Student: The target is YycE, an uncharacterized protein from Bacillus subtilis. The site is a helical face with neighbouring strands and loops, and the binder is a 73-residue minibinder.

Target: MGKRFSSFQAAQIRIARPTGQLDEIIRFYEEGLCLKRIGEFSQHNGYDGVMFGLPHADYHLEFTQYEGGSTAPVPHPDSLLVFYVPNAVELAAITSKLKHMGYQEVESENPYWSNGGVTIEDPDGWRIVFMNSKGISGK

Starting binder: NNYRALLYAFLNTPRGKKALEKFPSKDEEKRALFYDMAIRLLRILVQNGEPPTPELLERIVKEAIEFFAREFQ

Predicted structure:
């Protein structure tokens, strides 16, 4: 019982974002990125919501839309959601699919993400990076 | 860097034409997606340090076609 941790531990990570266009967000993340819908709700304190996850991942995204309407804040160009995709063929395939669905590739503010990466804006202007890397090495 | 031009130049060679013969569809939308995917794959690999040789371009075309045969049947 008295064991102390040098850091906290979390069972799961949720990143929640408001949107004024939940259907367009669903099109981008569910149809476009092929993310699995892992939860949803409607008419909960005036909100509709959807949650997306990945198989074998400890995170999920939540998008909510308020019935009274709202303007989502304009994201800073360095506010990123980064997917490390070590398979270059898969990275090229998913990002080309998104282009053909009408989603625009943008140039990253930090040139680090331009070296083997593709940056695409979601419907609300949030920047999604697909980076051809295994991510940070624990070796 | 004009990765589209590099890919199209390769595809106009006998080696490139032979590689493209294996593309499994005559659907124009699928063809456009294939070209965009191949161009993007070339960009990624060159940015990761691979030289844009005919060998790399041939590999890219073959890998993209194999992906399409599996995923967009």
């Amino acid at each position: 019982m008295g064991k102390r941790f040098s850091s906290f531990q979390a069972a799961q990570i949720r990143i929640a974002r408001p949107t004024g266009q939940l259907d367009e967000i669903i099109r981008f993340y569910e149809e476009g990125l092929c993310l699995k819908r892992i939860g949803e709700f409607s008419q909960h304190n005036g909100y509709d919501g959807v949650m997306f996850g990945l198989p074998h991942a400890d995170y999920h995204l939540e998008f909510t839309q308020y019935e009274g309407g709202s303007t989502a804040p304009v994201p800073h160009p360095d506010s990123l959601l980064v997917f490390y995709v070590p398979n270059a063929v898969e990275l090229a395939a998913i990002t080309s699919k998104l282009k053909h669905m009408g989603y625009q590739e943008v140039e990253s503010e930090n040139p680090y993400w331009s070296n083997g990466g593709v940056t695409i804006e979601d419907p609300d202007g949030w920047r999604i990076v697909f980076m051809n890397s295994k991510g940070i090495s624990g070796k | 860097n004009n990765y589209r031009a590099l890919l199209y130049a390769f595809l106009n060679t006998p080696r490139g034409k032979k590689a493209l013969e294996k593309f499994p569809s005559k659907d124009e939308e699928k063809r456009a997606l294939f070209y965009d995917m191949a161009i993007r794959l070339l960009r990624i690999l060159v940015q990761n340090g691979e030289p844009p040789t005919p060998e790399l371009l041939e590999r890219i075309v073959k890998e993209a076609i194999e992906f399409f045969a599996r995923e967009f049947q």

How do they meet?

Tutor: Mainly through the binder's third helix, with help from its fourth. All structures and binding effects here are computed, not measured. Each mutant is made from the working design, the best so far, and compared with it.

Student: Binder Arg40 lies against target Ala92, Thr95 and Val118, hydrogen bonds to Thr95 and Ser96, and forms a salt bridge with Glu105. What does R40Q do?

Tutor: It is predicted to be tolerated, without gain, so Arg40 stays. Glutamine keeps only the Ala92 contact and the Thr95 bond, suggesting that this salt bridge contributes little overall.

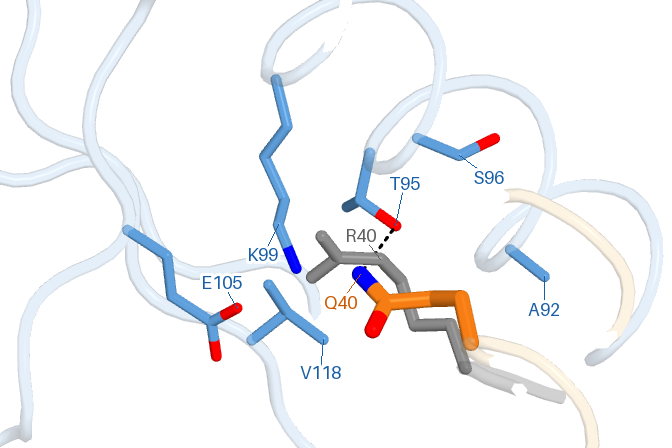
R40Q, with the old side chain gray, the new one orange, and target residues including Ala92, Thr95 and Glu105 blue. Only one of the repeated predictions is pictured each time, with dashes for its possible hydrogen bonds; some don't hold up in repeat predictions, and the text doesn't count them.

Student: Binder Gln47 hydrogen bonds to the target backbone at Ser114 and Gly116 and touches Asn115. And Q47S?

Tutor: Predicted affinity holds steady, and Gln47 remains. The shorter serine touches Asn115 but makes neither bond, so those bonds appear dispensable.

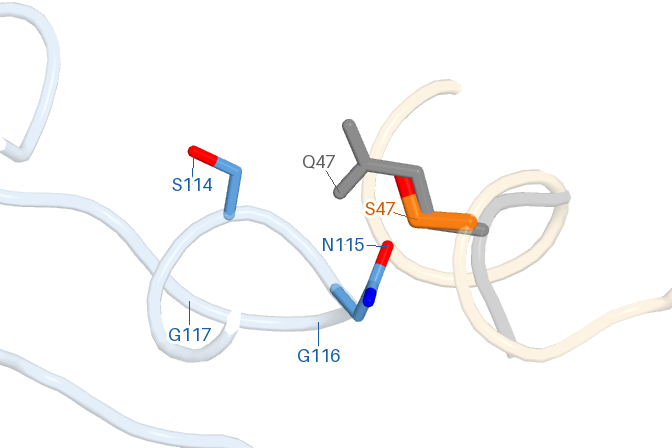
Q47S beside target Ser114, Asn115 and Gly116.

Student: On the binder's fourth helix, Phe67 rests on target Val89 and Ala93. What about F67I?

Tutor: Predicted affinity decreases, so the mutation is dropped. Isoleucine reaches only Val89, and binder Arg40 rearranges its contacts. Which change matters is unclear.

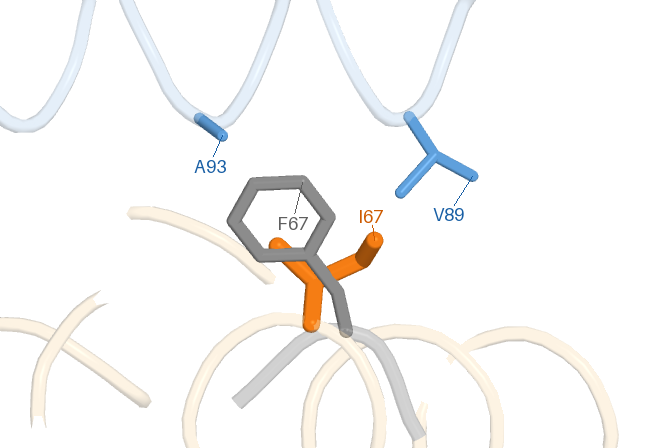
F67I facing target Val89 and Ala93.

Student: Take A32T, M37V, Q47T and E63L together. Binder Ala32 grazes target His100, Met37 covers Val89, Ala92 and Ala93, Gln47 holds the Ser114 to Gly116 loop, and Glu63 touches Val89.

Tutor: The set is predicted to be tolerated, but is not adopted. Thr32 has no lasting contact, Val37 keeps only Ala93, Thr47 loses the Ser114 bond, and Leu63 just brushes Val89. Individual gains and losses could be cancelling.

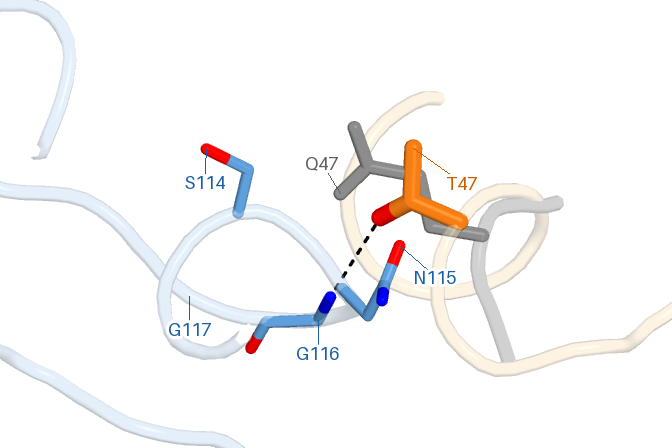
Q47T beside target Ser114, Asn115 and Gly116.

Student: Binder Arg40 combines packing with polar bonds to target Thr95, Ser96 and Glu105. What happens with R40M?

Tutor: Predicted affinity increases, and this becomes the working design. Met40 lies on target Ala92 and Val118 without those bonds. A nonpolar chain probably covers this patch without the cost of stripping water from a charged group.

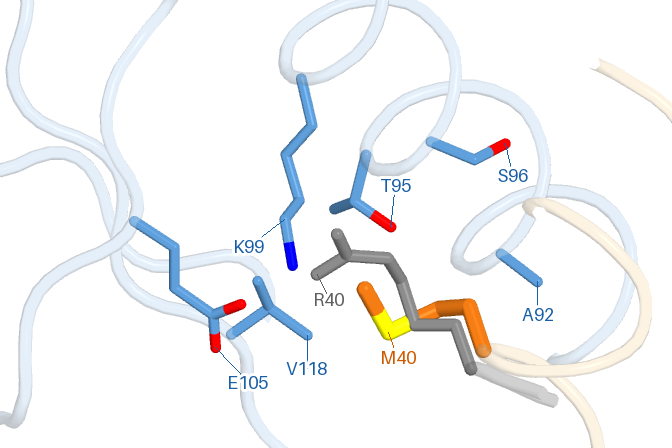
R40M among target Ala92, Thr95, Glu105 and Val118.

Student: With Met40 in place, what does F67V do where binder Phe67 meets target Val89 and Ala93?

Tutor: Predicted affinity is about unchanged, so Phe67 stays. Valine keeps only Val89, while binder Phe72 picks up target Ala93 and Lys97, perhaps compensating. Isoleucine also lost Ala93, in a different background, so that loss alone cannot explain both outcomes.

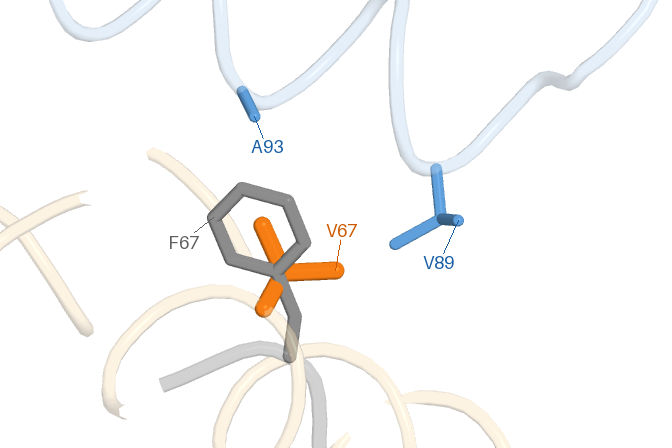
F67V facing target Val89 and Ala93.

Student: Binder Met40 sits on target Ala92 and Val118. How does M40H fare?

Tutor: It is predicted to be severely damaging, and methionine is retained. Histidine touches Thr95 and Val118 and hydrogen bonds to Thr95 and Ser96, but leaves Ala92. A rigid polar ring likely fits this spot poorly despite the added bonds.

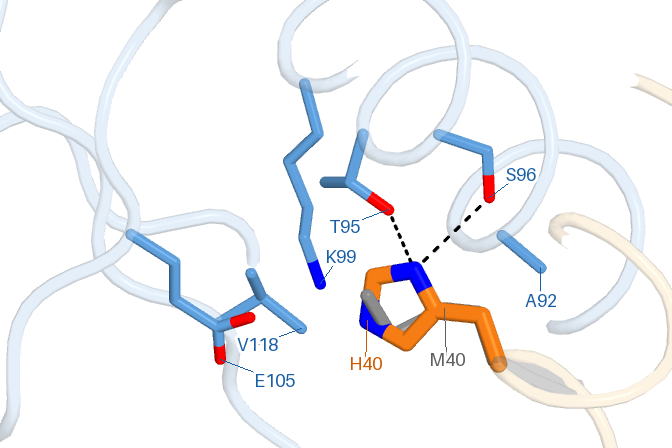
M40H among target Ala92, Thr95, Ser96 and Val118.

Student: Binder Asn48 hydrogen bonds to target Asn132. What about N48Y?

Tutor: Predicted affinity decreases, so Asn48 remains. Tyrosine bonds to the Asn132 backbone and leans on target Gly116, which loses its bond to binder Gln47. The ring may crowd the loop.

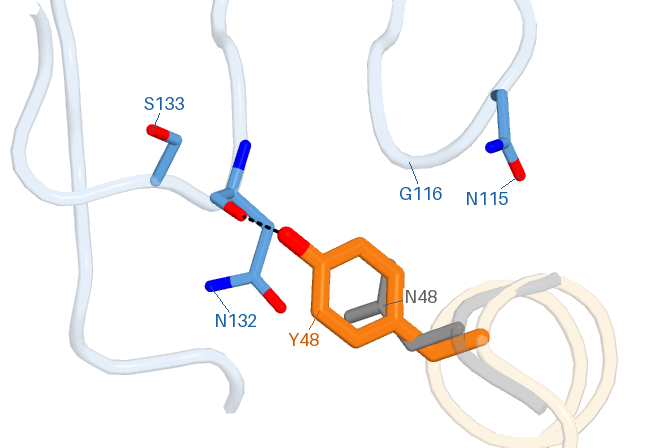
N48Y near target Gly116 and Asn132.

Student: Binder Ile44 nestles against target Leu91, Ala92 and Asn132. And I44Y?

Tutor: Predicted affinity decreases sharply, and the mutant is discarded. Tyrosine keeps those neighbours and bonds to target Thr95, but binder Met40 comes off target Val118. The ring is probably too bulky for the helix to settle.

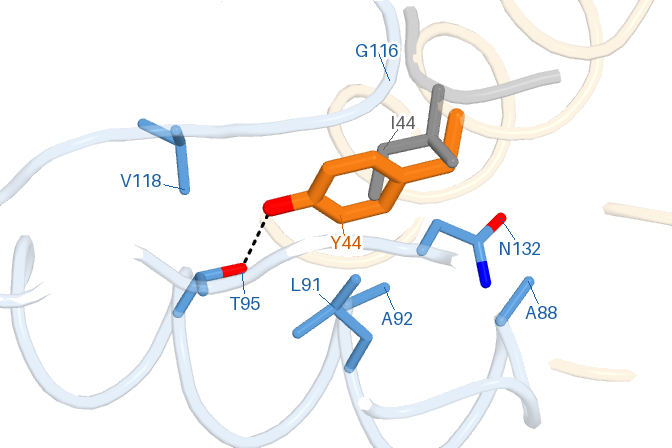
I44Y among target Leu91, Ala92, Thr95 and Asn132.

Student: Consider E29S, L41I, Q47T and E63L. Binder Glu29 now bonds to target His100, Leu41 covers Ala88, Val89 and Ala92, Gln47 bonds to the loop, and Glu63 touches Val89.

Tutor: Together they are predicted to be damaging, and none is kept. Ser29 lets go of His100, Ile41 loses Ala88, Thr47 trades the Ser114 bond for Asn115 contact, and Leu63 stays on Val89. Thinner coverage of the target helix may be responsible, but no single mutation can be blamed.

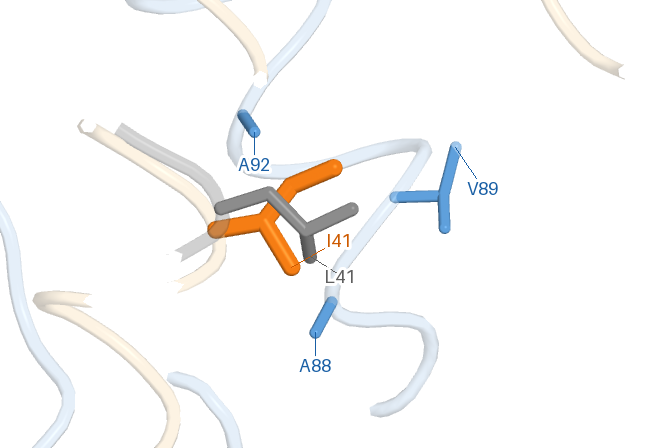
L41I facing target Ala88, Val89 and Ala92.

Student: What of L33T, L45F, Q47R and N48Y? Binder Leu33 rests on target Ser96 and His100, Leu45 grazes Ala88, Gln47 bonds to Ser114 and Gly116, and Asn48 bonds to Asn132.

Tutor: This mutant is predicted to be strongly damaging, so the working design stands. Thr33 and Phe45 only skim the target, Arg47 keeps just the Ser114 bond, and Tyr48 bonds to and lies against Asn132. Binder Ile44 loses target Leu91, Ala92 and Asn132, suggesting that the helix is unseated. N48Y was unfavorable alone and may contribute.

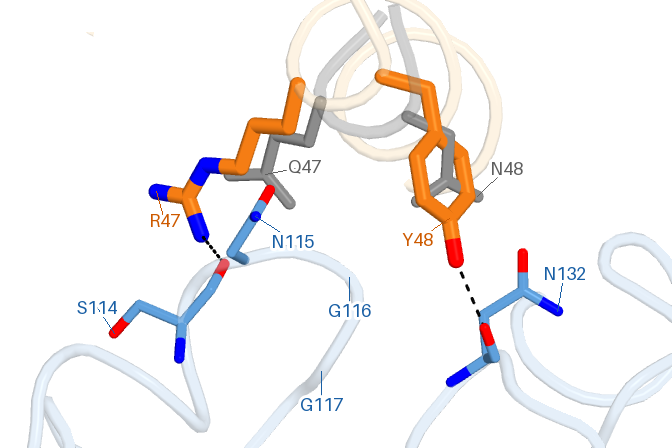
Q47R and N48Y near target Ser114, Gly116 and Asn132.

Student: Binder Met37 spans target Val89, Ala92 and Ala93. What does M37I do?

Tutor: It is predicted to be tolerated, though not carried forward. Isoleucine gives up Val89 but keeps both alanines, which seems sufficient.

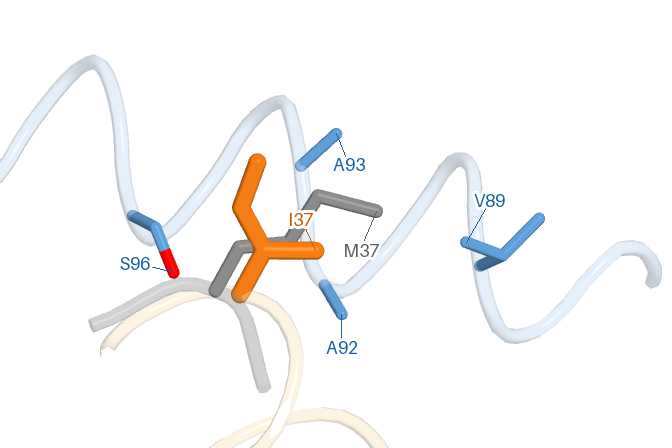
M37I facing target Val89, Ala92 and Ala93.

Student: Suppose M37I comes with M40I, I60V and F67V. Binder Met37 has those same contacts, Met40 touches target Ala92 and Val118, Phe67 touches Val89 and Ala93, and Ile60, on the fourth helix, has no stable target partner.

Tutor: The combination is predicted to be advantageous, and all four enter the working design. Ile37 meets Ala92 and Ser96, with a backbone hydrogen bond to the latter. Ile40 meets Ala92, Thr95 and Ser96, Val67 reaches Val89 and Ala93, and Val60 still lacks a partner. Compact branched chains may fit the target helix well together. M37I and F67V were each neutral alone, and the other two are not isolated, so the credit belongs to the set.

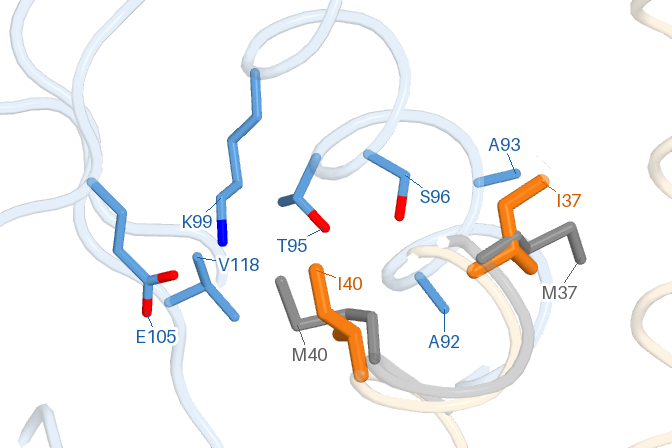
M40I and M37I against target Ala92, Ala93, Thr95 and Ser96.

Student: Binder Ile44 now touches target Leu91, Gly116 and Asn132. How about I44V?

Tutor: There is little change in predicted affinity, and Ile44 stays. Valine retains only Asn132. The position apparently accepts a little shrinkage much better than tyrosine's bulk.

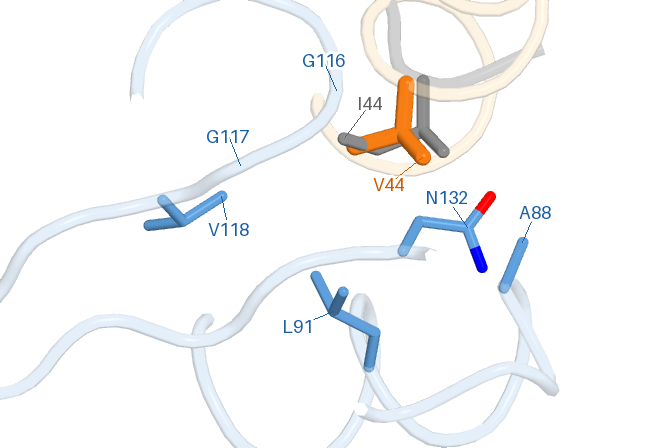
I44V among target Leu91, Gly116 and Asn132.

Student: Binder Leu41 lies on target Ala88 and Val89. What follows from L41Y?

Tutor: Predicted affinity increases, and Tyr41 joins the working design. It touches the same two residues, so the contacts do not explain the gain by themselves. A flat ring may cover these small nonpolar side chains more fully.

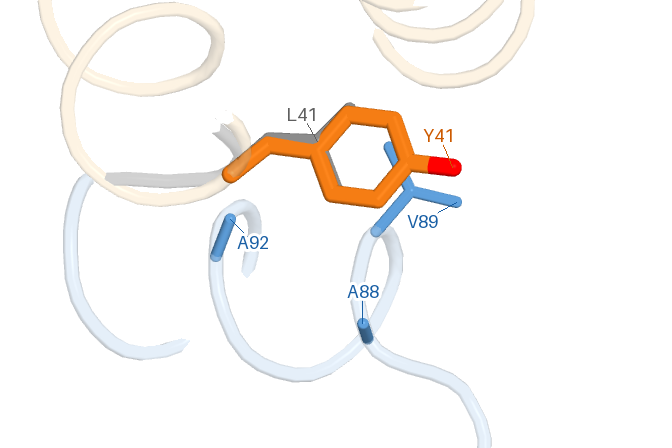
L41Y facing target Ala88, Val89 and Ala92.

Student: Binder Ile37 now covers target Ala92 and Ala93, with a backbone bond to Ser96. What if I37M restores methionine?

Tutor: The reversal is predicted to be tolerated, leaving Ile37 in place. Methionine covers both alanines without the Ser96 bond, so either nonpolar chain seems to serve.

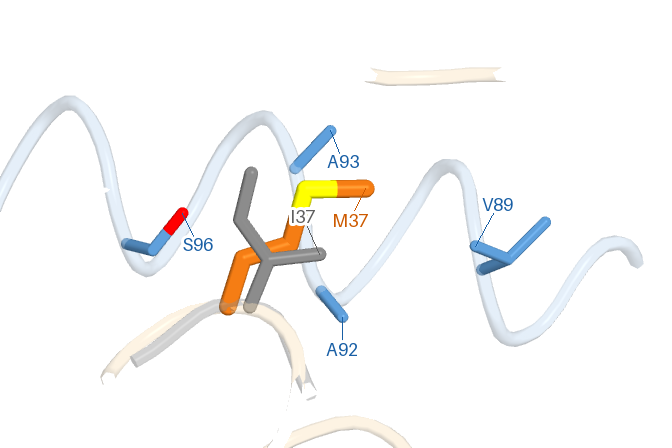
I37M facing target Ala92, Ala93 and Ser96.

Student: And Y41H, where binder Tyr41 rests on target Ala88 and Val89?

Tutor: Predicted affinity stays about level, and Tyr41 is kept. Histidine touches the same pair, consistent with a flat ring mattering more than tyrosine's hydroxyl.

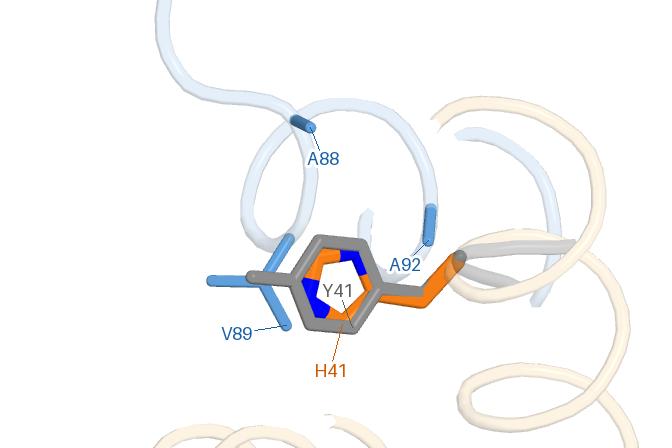
Y41H facing target Ala88, Val89 and Ala92.

Student: Which design is best overall?

Tutor: The one carrying M37I, R40I, L41Y, I60V and F67V relative to the start. It is predicted to be far better than the starting binder, and its interface is modelled with confidence.

Final binder: NNYRALLYAFLNTPRGKKALEKFPSKDEEKRALFYDIAIIYLRILVQNGEPPTPELLERVVKEAIEVFAREFQ

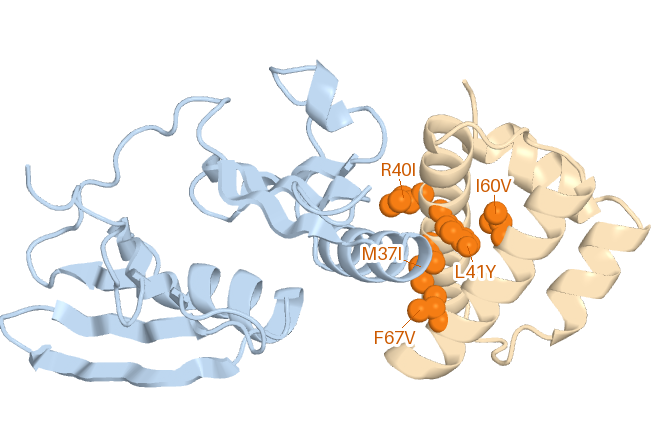
The final complex, with the target pale blue, the binder pale orange, and side chains that differ from the start as orange spheres.

Student: So what does this target want from a binder?

Tutor: The predictions favor a largely nonpolar helical face, carried by binder positions 37, 40, 41 and 44, along the target helix from Ala88 to Ser96. They favor isoleucine or methionine at 37, a nonpolar chain without a ring at 40, a flat ring at 41, and a small branched chain at 44. Valine can serve at 67 over target Val89 and Ala93, though the surrounding sequence may matter.

Around that core, binder Asp36, Arg43, Gln47 and Asn48 make polar contacts with target His100, Glu105, the loop backbone and Asn132 respectively, and 47 also accepts serine. The predictions argue against histidine at 40 and tyrosine at 44 or 48. Each makes hydrogen bonds yet lowers predicted affinity, suggesting that fit counts for more here than added polar bonds.